The target is the DnaA N-terminal domain-containing protein from Orientia tsutsugamushi, or possibly one domain of it: MAYQILTSCSFGPAVRTRFFVKLLKNITLTECDRSKILQAVQDVYGYEIQELQVTPFEQLKTVSQKQINEEEYLLNLSKQLGSNSTWYKVRESLIKSYGQAIDKSWFSPLKVVNEDSVNKKIFIKAKTKFADSYIKSNFKHILELAFEAQGFSFELVQCK

The starting design is a 63-residue minibinder: SRRARRRRMKRRIIFMLQDQFNAADDIAEELAGDDEFEEIKEILREIMRLLEQLMKEIWNMPD

Folding the sequences together gives this model.
């Protein structure tokens, strides 16, 4: 894959049968480029990925503003939690992967009630029974992956 | 499909209601430690309970 393409695009996420490619510079992907990118994506994600969704360069004004807003959000979060805290690092990775809206609504209200550094396990608690159930039903897998990347597991402590 | 559209609508509404729950909680935290606002804090807690109940009802509706 040409160096120009690797430095001119943002790659991901994968959603169902589509893989997203965002152009960071005013370039056009050739059919050859698209075929090489699609094959590389299929090597990682499997053949259920059948198409690329290419976002035109004109949308980079909006993307650049979103990156600045994300950086401001993450800076404020690091001040609140400490840049070395495991909870910060987990939330940072989730914000980068899924955006700050999910974090603002569902993860920012969670409280760390205990961190077991020996067993590498963090205990978090939702404010309501509904949020506990909703997070377990909808976000457990992405939370598991984000904690695993930090070498931790987690438990969502039941709200009573 | 209609089921898929309904599920997306329900998730969007629940997301909006959770945001309002969090906003009410933020106001209540702003008023923490001030006894003059205890009646207002009680109203906020009731709003939060109703928002949680509304989210439960929507989540449990059939698709």
């Amino acid at each position: 894959m040409a160096y120009q393409i690797l430095t001119s695009c943002s790659f991901g996420p994968a959603v169902r049968t589509r893989f997203f490619v965002k152009l960071l510079k005013n370039i056009t992907l050739t059919e050859c480029d698209r075929s090489k990118i699609l094959q590389a994506v299929q090597d990682v994600y499997g053949y259920e990925i059948q198409e690329l969704q290419v976002t035109p360069f004109e949308q980079l004004k909006t993307v650049s503003q979103k990156q600045i807003n994300e950086e401001e959000y993450l800076l404020n979060l690091s001040k609140q939690l400490g840049s070395n805290s495991t909870w910060y690092k987990v939330r940072e990775s989730l914000i980068k992967s899924y955006g700050q809206a999910i974090d603002k609504s569902w993860f920012s209200p969670l409280k760390v009630v205990n961190e077991d550094s020996v067993n590498k396990k963090i205990f978090i608690k939702a404010k309501t029974k509904f949020a506990d159930s909703y997070i377990k039903s909808n976000f457990k897998h992405i939370l598991e992956l984000a904690f695993e990347a930090q070498g931790f597991s987690f438990e969502l402590v039941q709200c009573k | 499909s209609r089921r898929a559209r309904r599920r997306r609508m329900k998730r969007r509404i629940i997301f909006m209601l959770q945001d309002q729950f969090n906003a009410a909680d933020d106001i209540a935290e702003e008023l923490a430690g001030d006894d003059e606002f205890e009646e207002i804090k009680e109203i906020l807690r009731e709003i939060m309970r109703l928002l949680e109940q509304l989210m439960k009802e929507i989540w449990n509706m059939p698709d």

The binder lays two helices against the target. Helix 1 meets the target's K104, S105, W106 and K127, helix 2 runs past K129, and both reach T128, F130 and Y134. All the structures and binding outcomes here are computer predictions, not measurements.

Each mutant is compared with the parent, the best design so far. Swaps are always in the binder, and residues numbered above 100 belong to the target.

## Mutant 1: F21A and E29F

The binder's F21 rests on the target's T128, while E29 has no steady contact. Should this pair go into affinity maturation?

Prediction: No, it seems to undermine binding badly. No reliable pose emerges. Losing the ring over T128 may hurt, but so may trading a charge for a greasy side chain at 29.

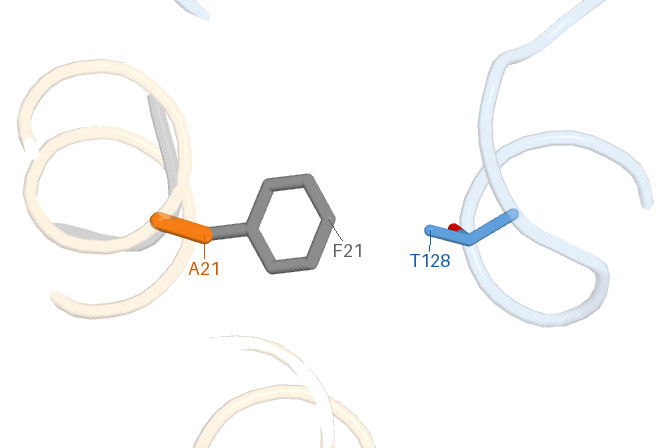
F21A beside the target's T128, with the old side chain in gray, the new one in orange and the target in blue. In every panel, a dashed line is a polar contact in that particular model; the text follows the consensus of the predictions, so the two can differ.

## Mutant 2: E52D

E52, on helix 2, packs against the target's T128 and F130 and hydrogen-bonds to the backbone of K129 and F130. Would we expect this mutant to bind less well than the parent?

Prediction: Yes, weaker binding is expected. D52 touches and hydrogen-bonds to T128 but loses the other contacts. Aspartate keeps the charge, yet is probably one carbon too short to reach that backbone.

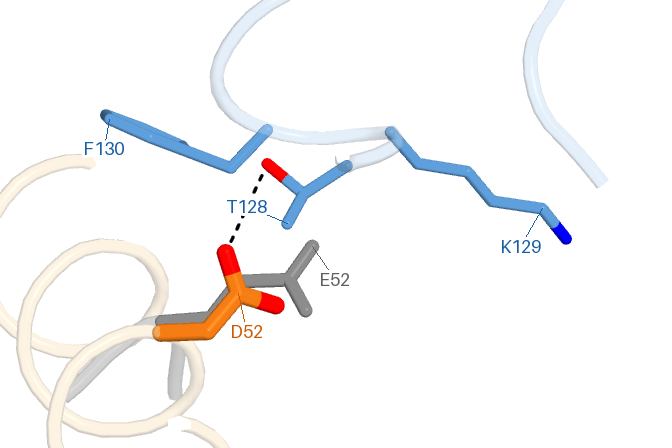
E52D with the target's T128, K129 and F130.

## Mutant 3: F15Y

F15, on helix 1, lies against the target's I102, S105 and W106. Where does the tyrosine version land relative to the parent?

Prediction: On par, so the parent stays. Y15 keeps S105 and W106 but lets go of I102, suggesting that this contact adds little.

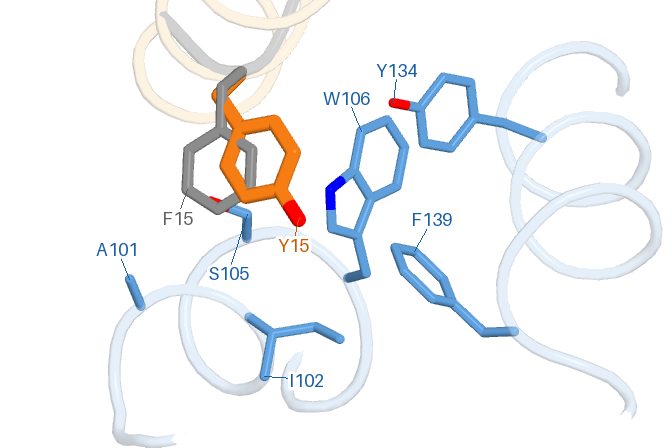
F15Y near the target's I102, S105 and W106, with the parent overlaid on the mutant's pose.

## Mutant 4: R11F and F21Y

R11 only grazes the target's Y134 and N138, and F21 sits on T128. Are these swaps worth taking forward?

Prediction: No, they appear very damaging to binding. The mutant has no dependable pose to inspect. A rigid ring may fit poorly at 11, or the hydroxyl may be unwelcome at 21.

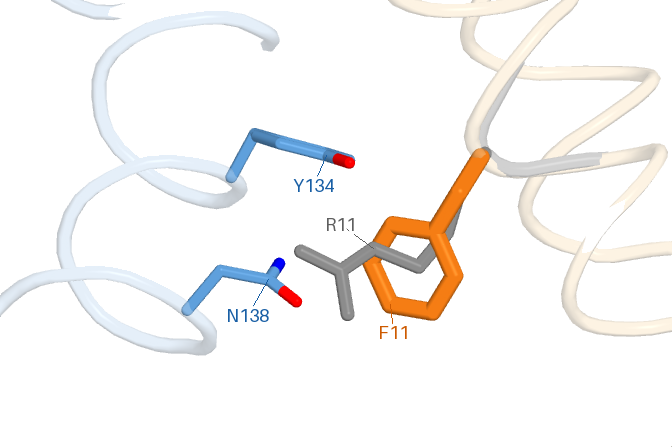
R11F near the target's Y134 and N138, overlaid on the parent's pose.

## Mutant 5: F15A

This swap removes the binder's ring from the target's I102, S105 and W106. Should we anticipate weaker binding?

Prediction: No, binding is expected to improve, and this becomes the parent. A15 merely brushes S105 and W106. Lost contacts don't explain a gain, but alanine favors helices, and its small size may let helix 1 settle more comfortably.

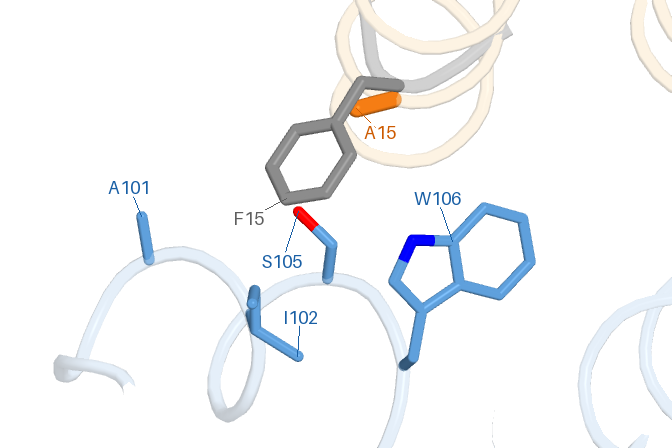
F15A with the target's A101, I102, S105 and W106.

## Mutant 6: W59T

W59, late in helix 2, covers the target's F130, Y134 and N138. How does a threonine here compare?

Prediction: It falls below the parent. T59 hardly reaches F130, and the binder shifts position. Tryptophan's broad face probably anchors this end of the helix in a way a small polar residue cannot.

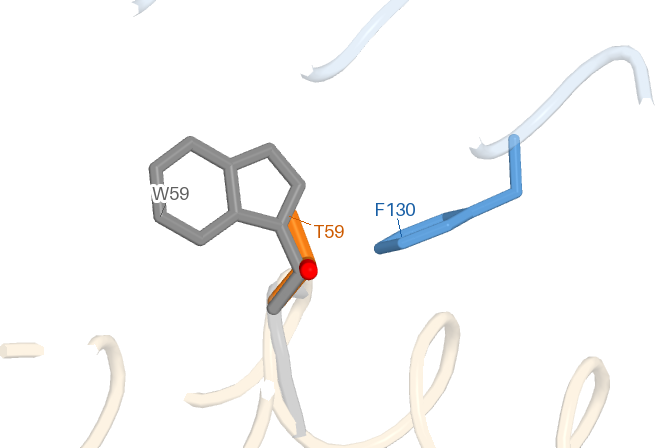
W59T beside the target's F130, with the parent overlaid on the mutant's pose.

## Mutant 7: R11H, I14L, D19H and M55L

In the current parent, R11 hydrogen-bonds to the target's N138 and D19 to S105. I14 nestles against W106, F130 and Y134, and M55 touches F130. Does this set belong in affinity maturation?

Prediction: No, it seems to weaken binding. H11 hydrogen-bonds to Y134, H19 moves to K104 and L55 keeps F130. The binder's A15 and N22 gain contacts, but K56 leaves F130 and L14 retains only Y134. That thinner aromatic packing is a plausible cause, though no swap is isolated.

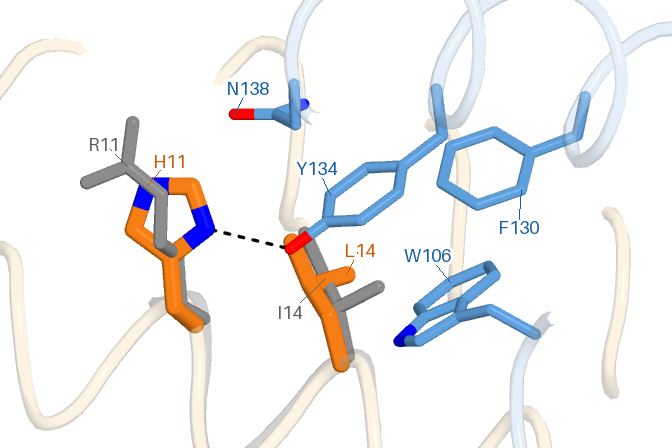
I14L and R11H with the target's W106, F130, Y134 and N138.

## Mutant 8: R11K, Q18K, D19T and D25P

R11 and D19 hydrogen-bond to the target's N138 and S105. Q18 leans on S105 and W106, and D25 forms a salt bridge with K127. Would we expect this mutant to bind less well?

Prediction: Yes, far weaker binding is expected, with no credible pose. Proline is a natural suspect, since it both removes the salt bridge and tends to break helices, but the other swaps may contribute.

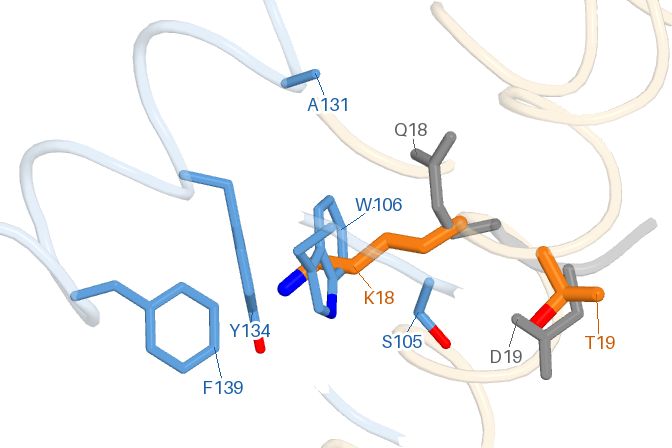
Q18K and D19T near the target's S105 and W106, overlaid on the parent's pose.

## Mutant 9: R11K and F21W

R11 hydrogen-bonds to the target's N138, and F21 packs against T128. Where does this pair land?

Prediction: Above the parent, which it replaces. K11 preserves the N138 bond, while W21 spans both T128 and K127, and the binder's D25 stops packing against K127. The larger ring likely helps by covering the lysine's greasy stem, although it is never tried alone.

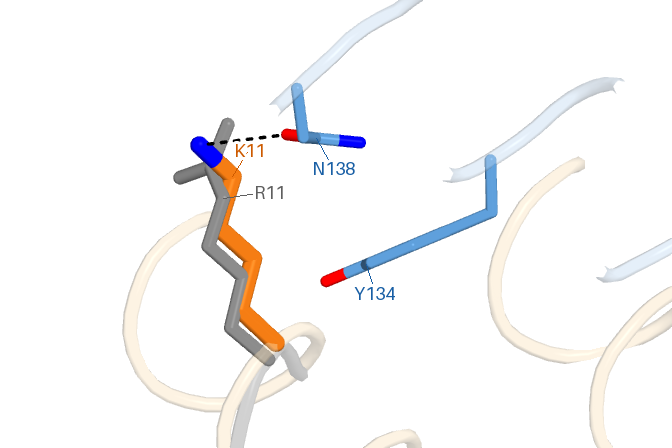
R11K with the target's Y134 and N138.

## Mutant 10: K11Y, Q18S, M55W and K56P

K11 bonds to the target's N138, Q18 touches S105 and W106, and both M55 and K56 lie against F130. Should these swaps go forward?

Prediction: No, they seem to undermine binding severely, and no trustworthy pose is found. Proline could distort helix 2 just where tryptophan adds bulk beside F130, though the helix 1 swaps can't be cleared.

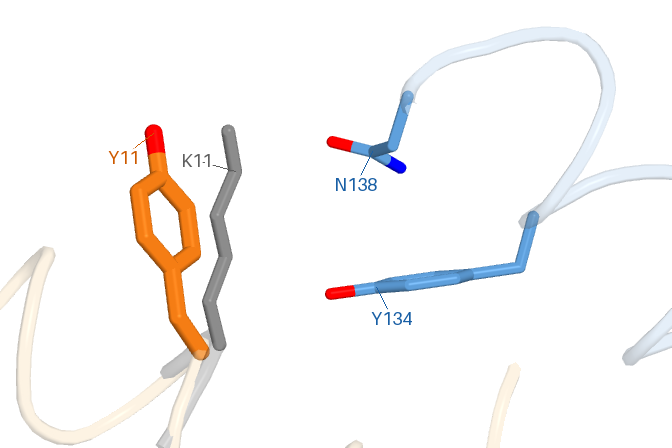
K11Y near the target's Y134 and N138, overlaid on the parent's pose.

## Mutant 11: K11A, I13L, I43E and K56I

K11 hydrogen-bonds to the target's N138 and K56 packs against F130. Neither I13 nor I43 makes steady contact. Is weaker binding to be expected?

Prediction: No, better binding is expected, and all four swaps enter the parent. A11 only skims Y134, so the N138 bond looks dispensable, and L13 and E43 stay off the target. I56 holds F130, and the binder's W59 gains S133 and S137 while Q18 loses S105. A hydrophobic residue may suit F130 better than lysine does, but the credit belongs to the set.

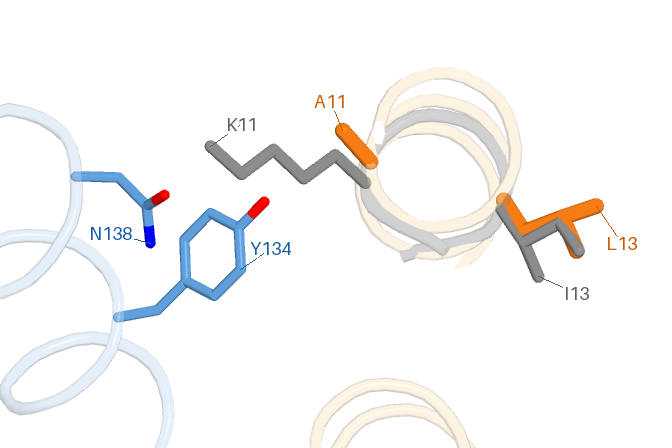
K11A and I13L, with the target's Y134 and N138.

## Mutant 12: A32E

A32 sits in the binder's loop, with no steady target contact. How does this mutant compare with the parent?

Prediction: About level, so the parent stays. E32 doesn't engage the target either, which probably explains why the added charge is tolerated.

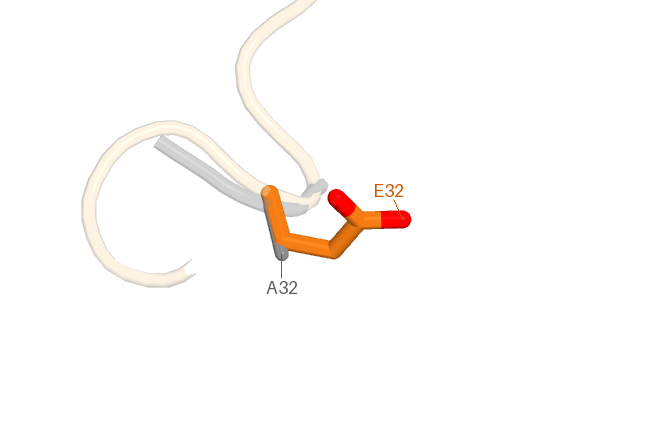
A32E, with the parent overlaid on the mutant's pose and no target residue close enough to draw.

## Mutant 13: A11G, Q18E, E52N and I56V

A11 grazes the target's Y134, Q18 rests on W106 and I56 on F130. E52 packs against T128 and F130 and bonds to the F130 backbone. Is this a set for affinity maturation?

Prediction: No, it appears to harm binding greatly, leaving no reliable pose. Asparagine may fall short at 52, as aspartate seemed to, and glycine may loosen helix 1. The effects can't be separated.

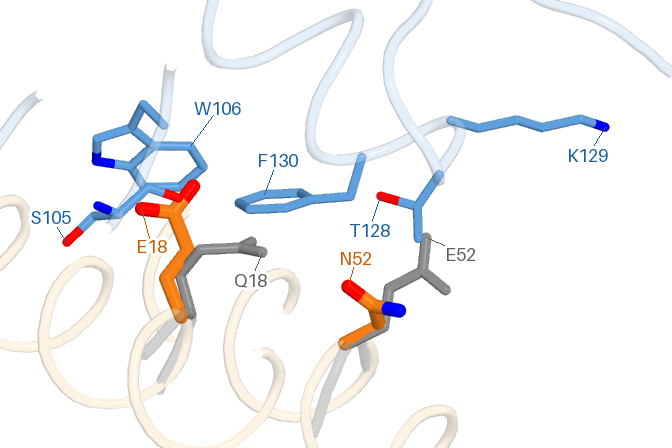
Q18E and E52N near the target's W106, T128 and F130, overlaid on the parent's pose.

## Mutant 14: I14V, E52K, M55K and I56S

All four original residues touch the target's F130. I14 also meets W106 and Y134, while E52 meets T128 and bonds to the F130 backbone. Would we anticipate weaker binding?

Prediction: Yes, much weaker binding is anticipated, and no convincing pose forms. The swaps probably strip hydrophobic cover from F130, and lysine cannot accept a backbone hydrogen bond as glutamate does.

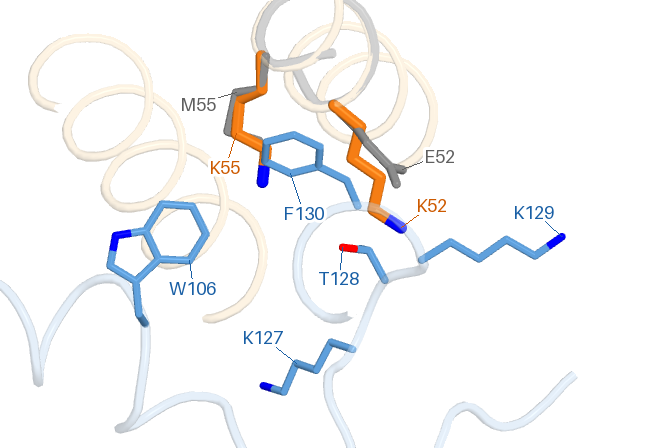
E52K and M55K near the target's T128, K129 and F130, overlaid on the parent's pose.

## Mutant 15: A15F and D19N

A15 lightly touches the target's S105 and W106, and D19 hydrogen-bonds to S105. Where does this pair land?

Prediction: Below the parent. N19 keeps the S105 bond, and F15 regains its packing on I102, S105 and W106. The drop fits the earlier preference for alanine at 15, though losing the charge at 19 may also matter.

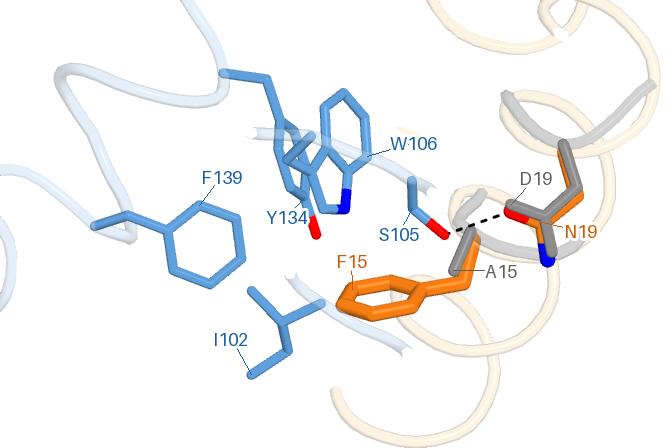
A15F and D19N with the target's I102, S105 and W106.

## Mutant 16: I14Q and N22V

I14 sits among the target's W106, F130 and Y134, and N22 hydrogen-bonds to the backbone of K104 and S105. Should this pair be kept?

Prediction: No, it seems to weaken binding sharply. Q14 loses W106, and V22 touches S105 without either hydrogen bond, although the binder's Q18 picks up one to the S105 backbone. The likely problem is mismatched chemistry: a polar group among aromatic rings, and a greasy one facing polar backbone.

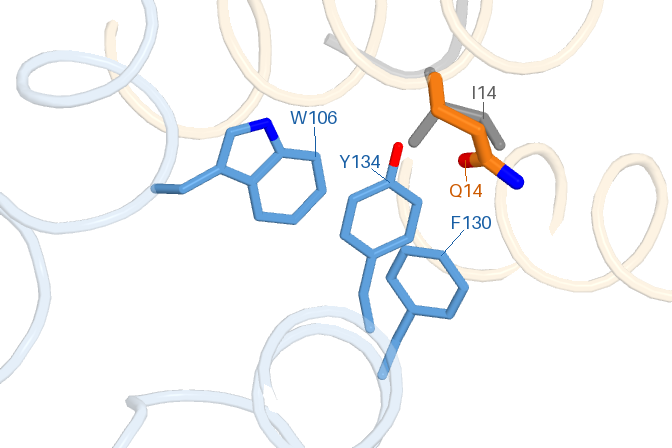
I14Q with the target's W106, F130 and Y134.

## Mutant 17: A11G, A15L, D19S and E52Q

A11 brushes the target's Y134, A15 brushes S105 and W106, and D19 bonds to S105. E52 packs against T128 and F130 and bonds to the F130 backbone. Would we expect this mutant to bind less well?

Prediction: Yes, weaker binding is expected. G11 still grazes Y134, and L15 reaches A101 and I102 while its backbone bonds to S105. However, S19 loses its hydrogen bond, and Q52 bonds to T128 instead of the F130 backbone. Those losses may outweigh the added contacts.

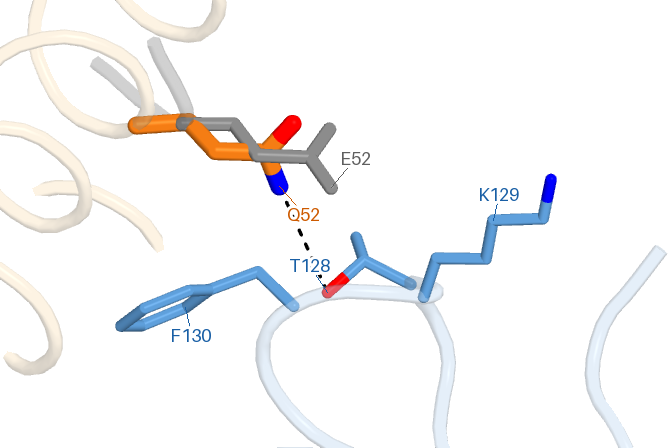
E52Q with the target's T128, K129 and F130.

## Mutant 18: L50T

L50 is on helix 2 and has no steady target contact. Where does this mutant land?

Prediction: On par, so the parent stays. T50 makes no lasting contact either, suggesting that the interface depends little on this position.

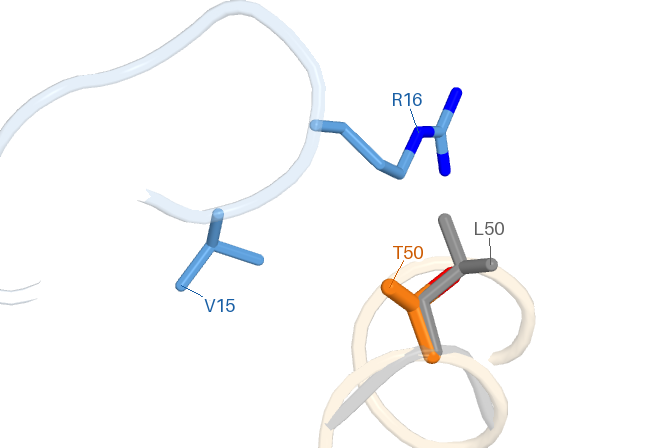
L50T with the target's V15 and R16, and the parent overlaid on the mutant's pose.

## What this target wants

The best design is mutant 11: SRRARRRRMKARLIAMLQDQWNAADDIAEELAGDDEFEEIKEELREIMRLLEQLMIEIWNMPD

It differs from the start by R11A, I13L, F15A, F21W, I43E and K56I. It is predicted to bind far better, with a confidently modelled interface.

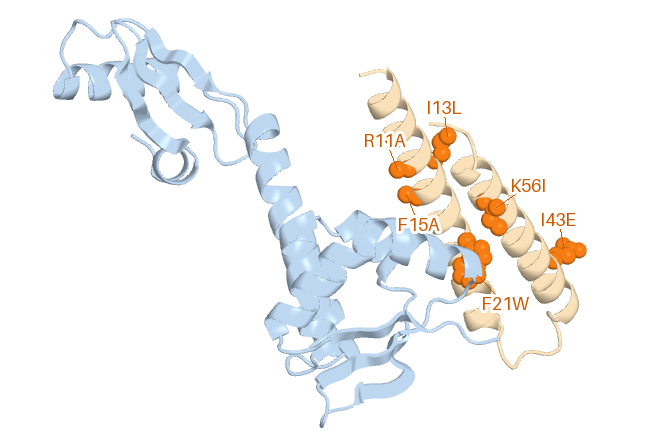
The final complex, with the target in pale blue, the binder in pale orange and the changed side chains as orange spheres.

The predictions favor hydrophobic cover for the target's aromatic patch of W106, F130 and Y134. The binder's I14 touches all three, Q18 rests on W106, M55 and I56 meet F130, and W59 spreads across F130, S133, Y134 and S137. Tryptophan at 21 covers K127 and T128.

Around that patch, they favor polar side chains with the right reach. Glutamate at 52 finds the target's F130 backbone, N22 the backbone of K104 and S105, D19 bonds to S105, and D25 pairs with K127. Alanine is favored at 15 and suffices at 11, while 32 and 50 tolerate the swaps tried.

They disfavor shortening E52, shrinking W59 and restoring bulk at 15. Less certainly, since these changes only come in combinations, they disfavor helix prolines, rings at 11 and polar replacements for the hydrophobic residues around F130.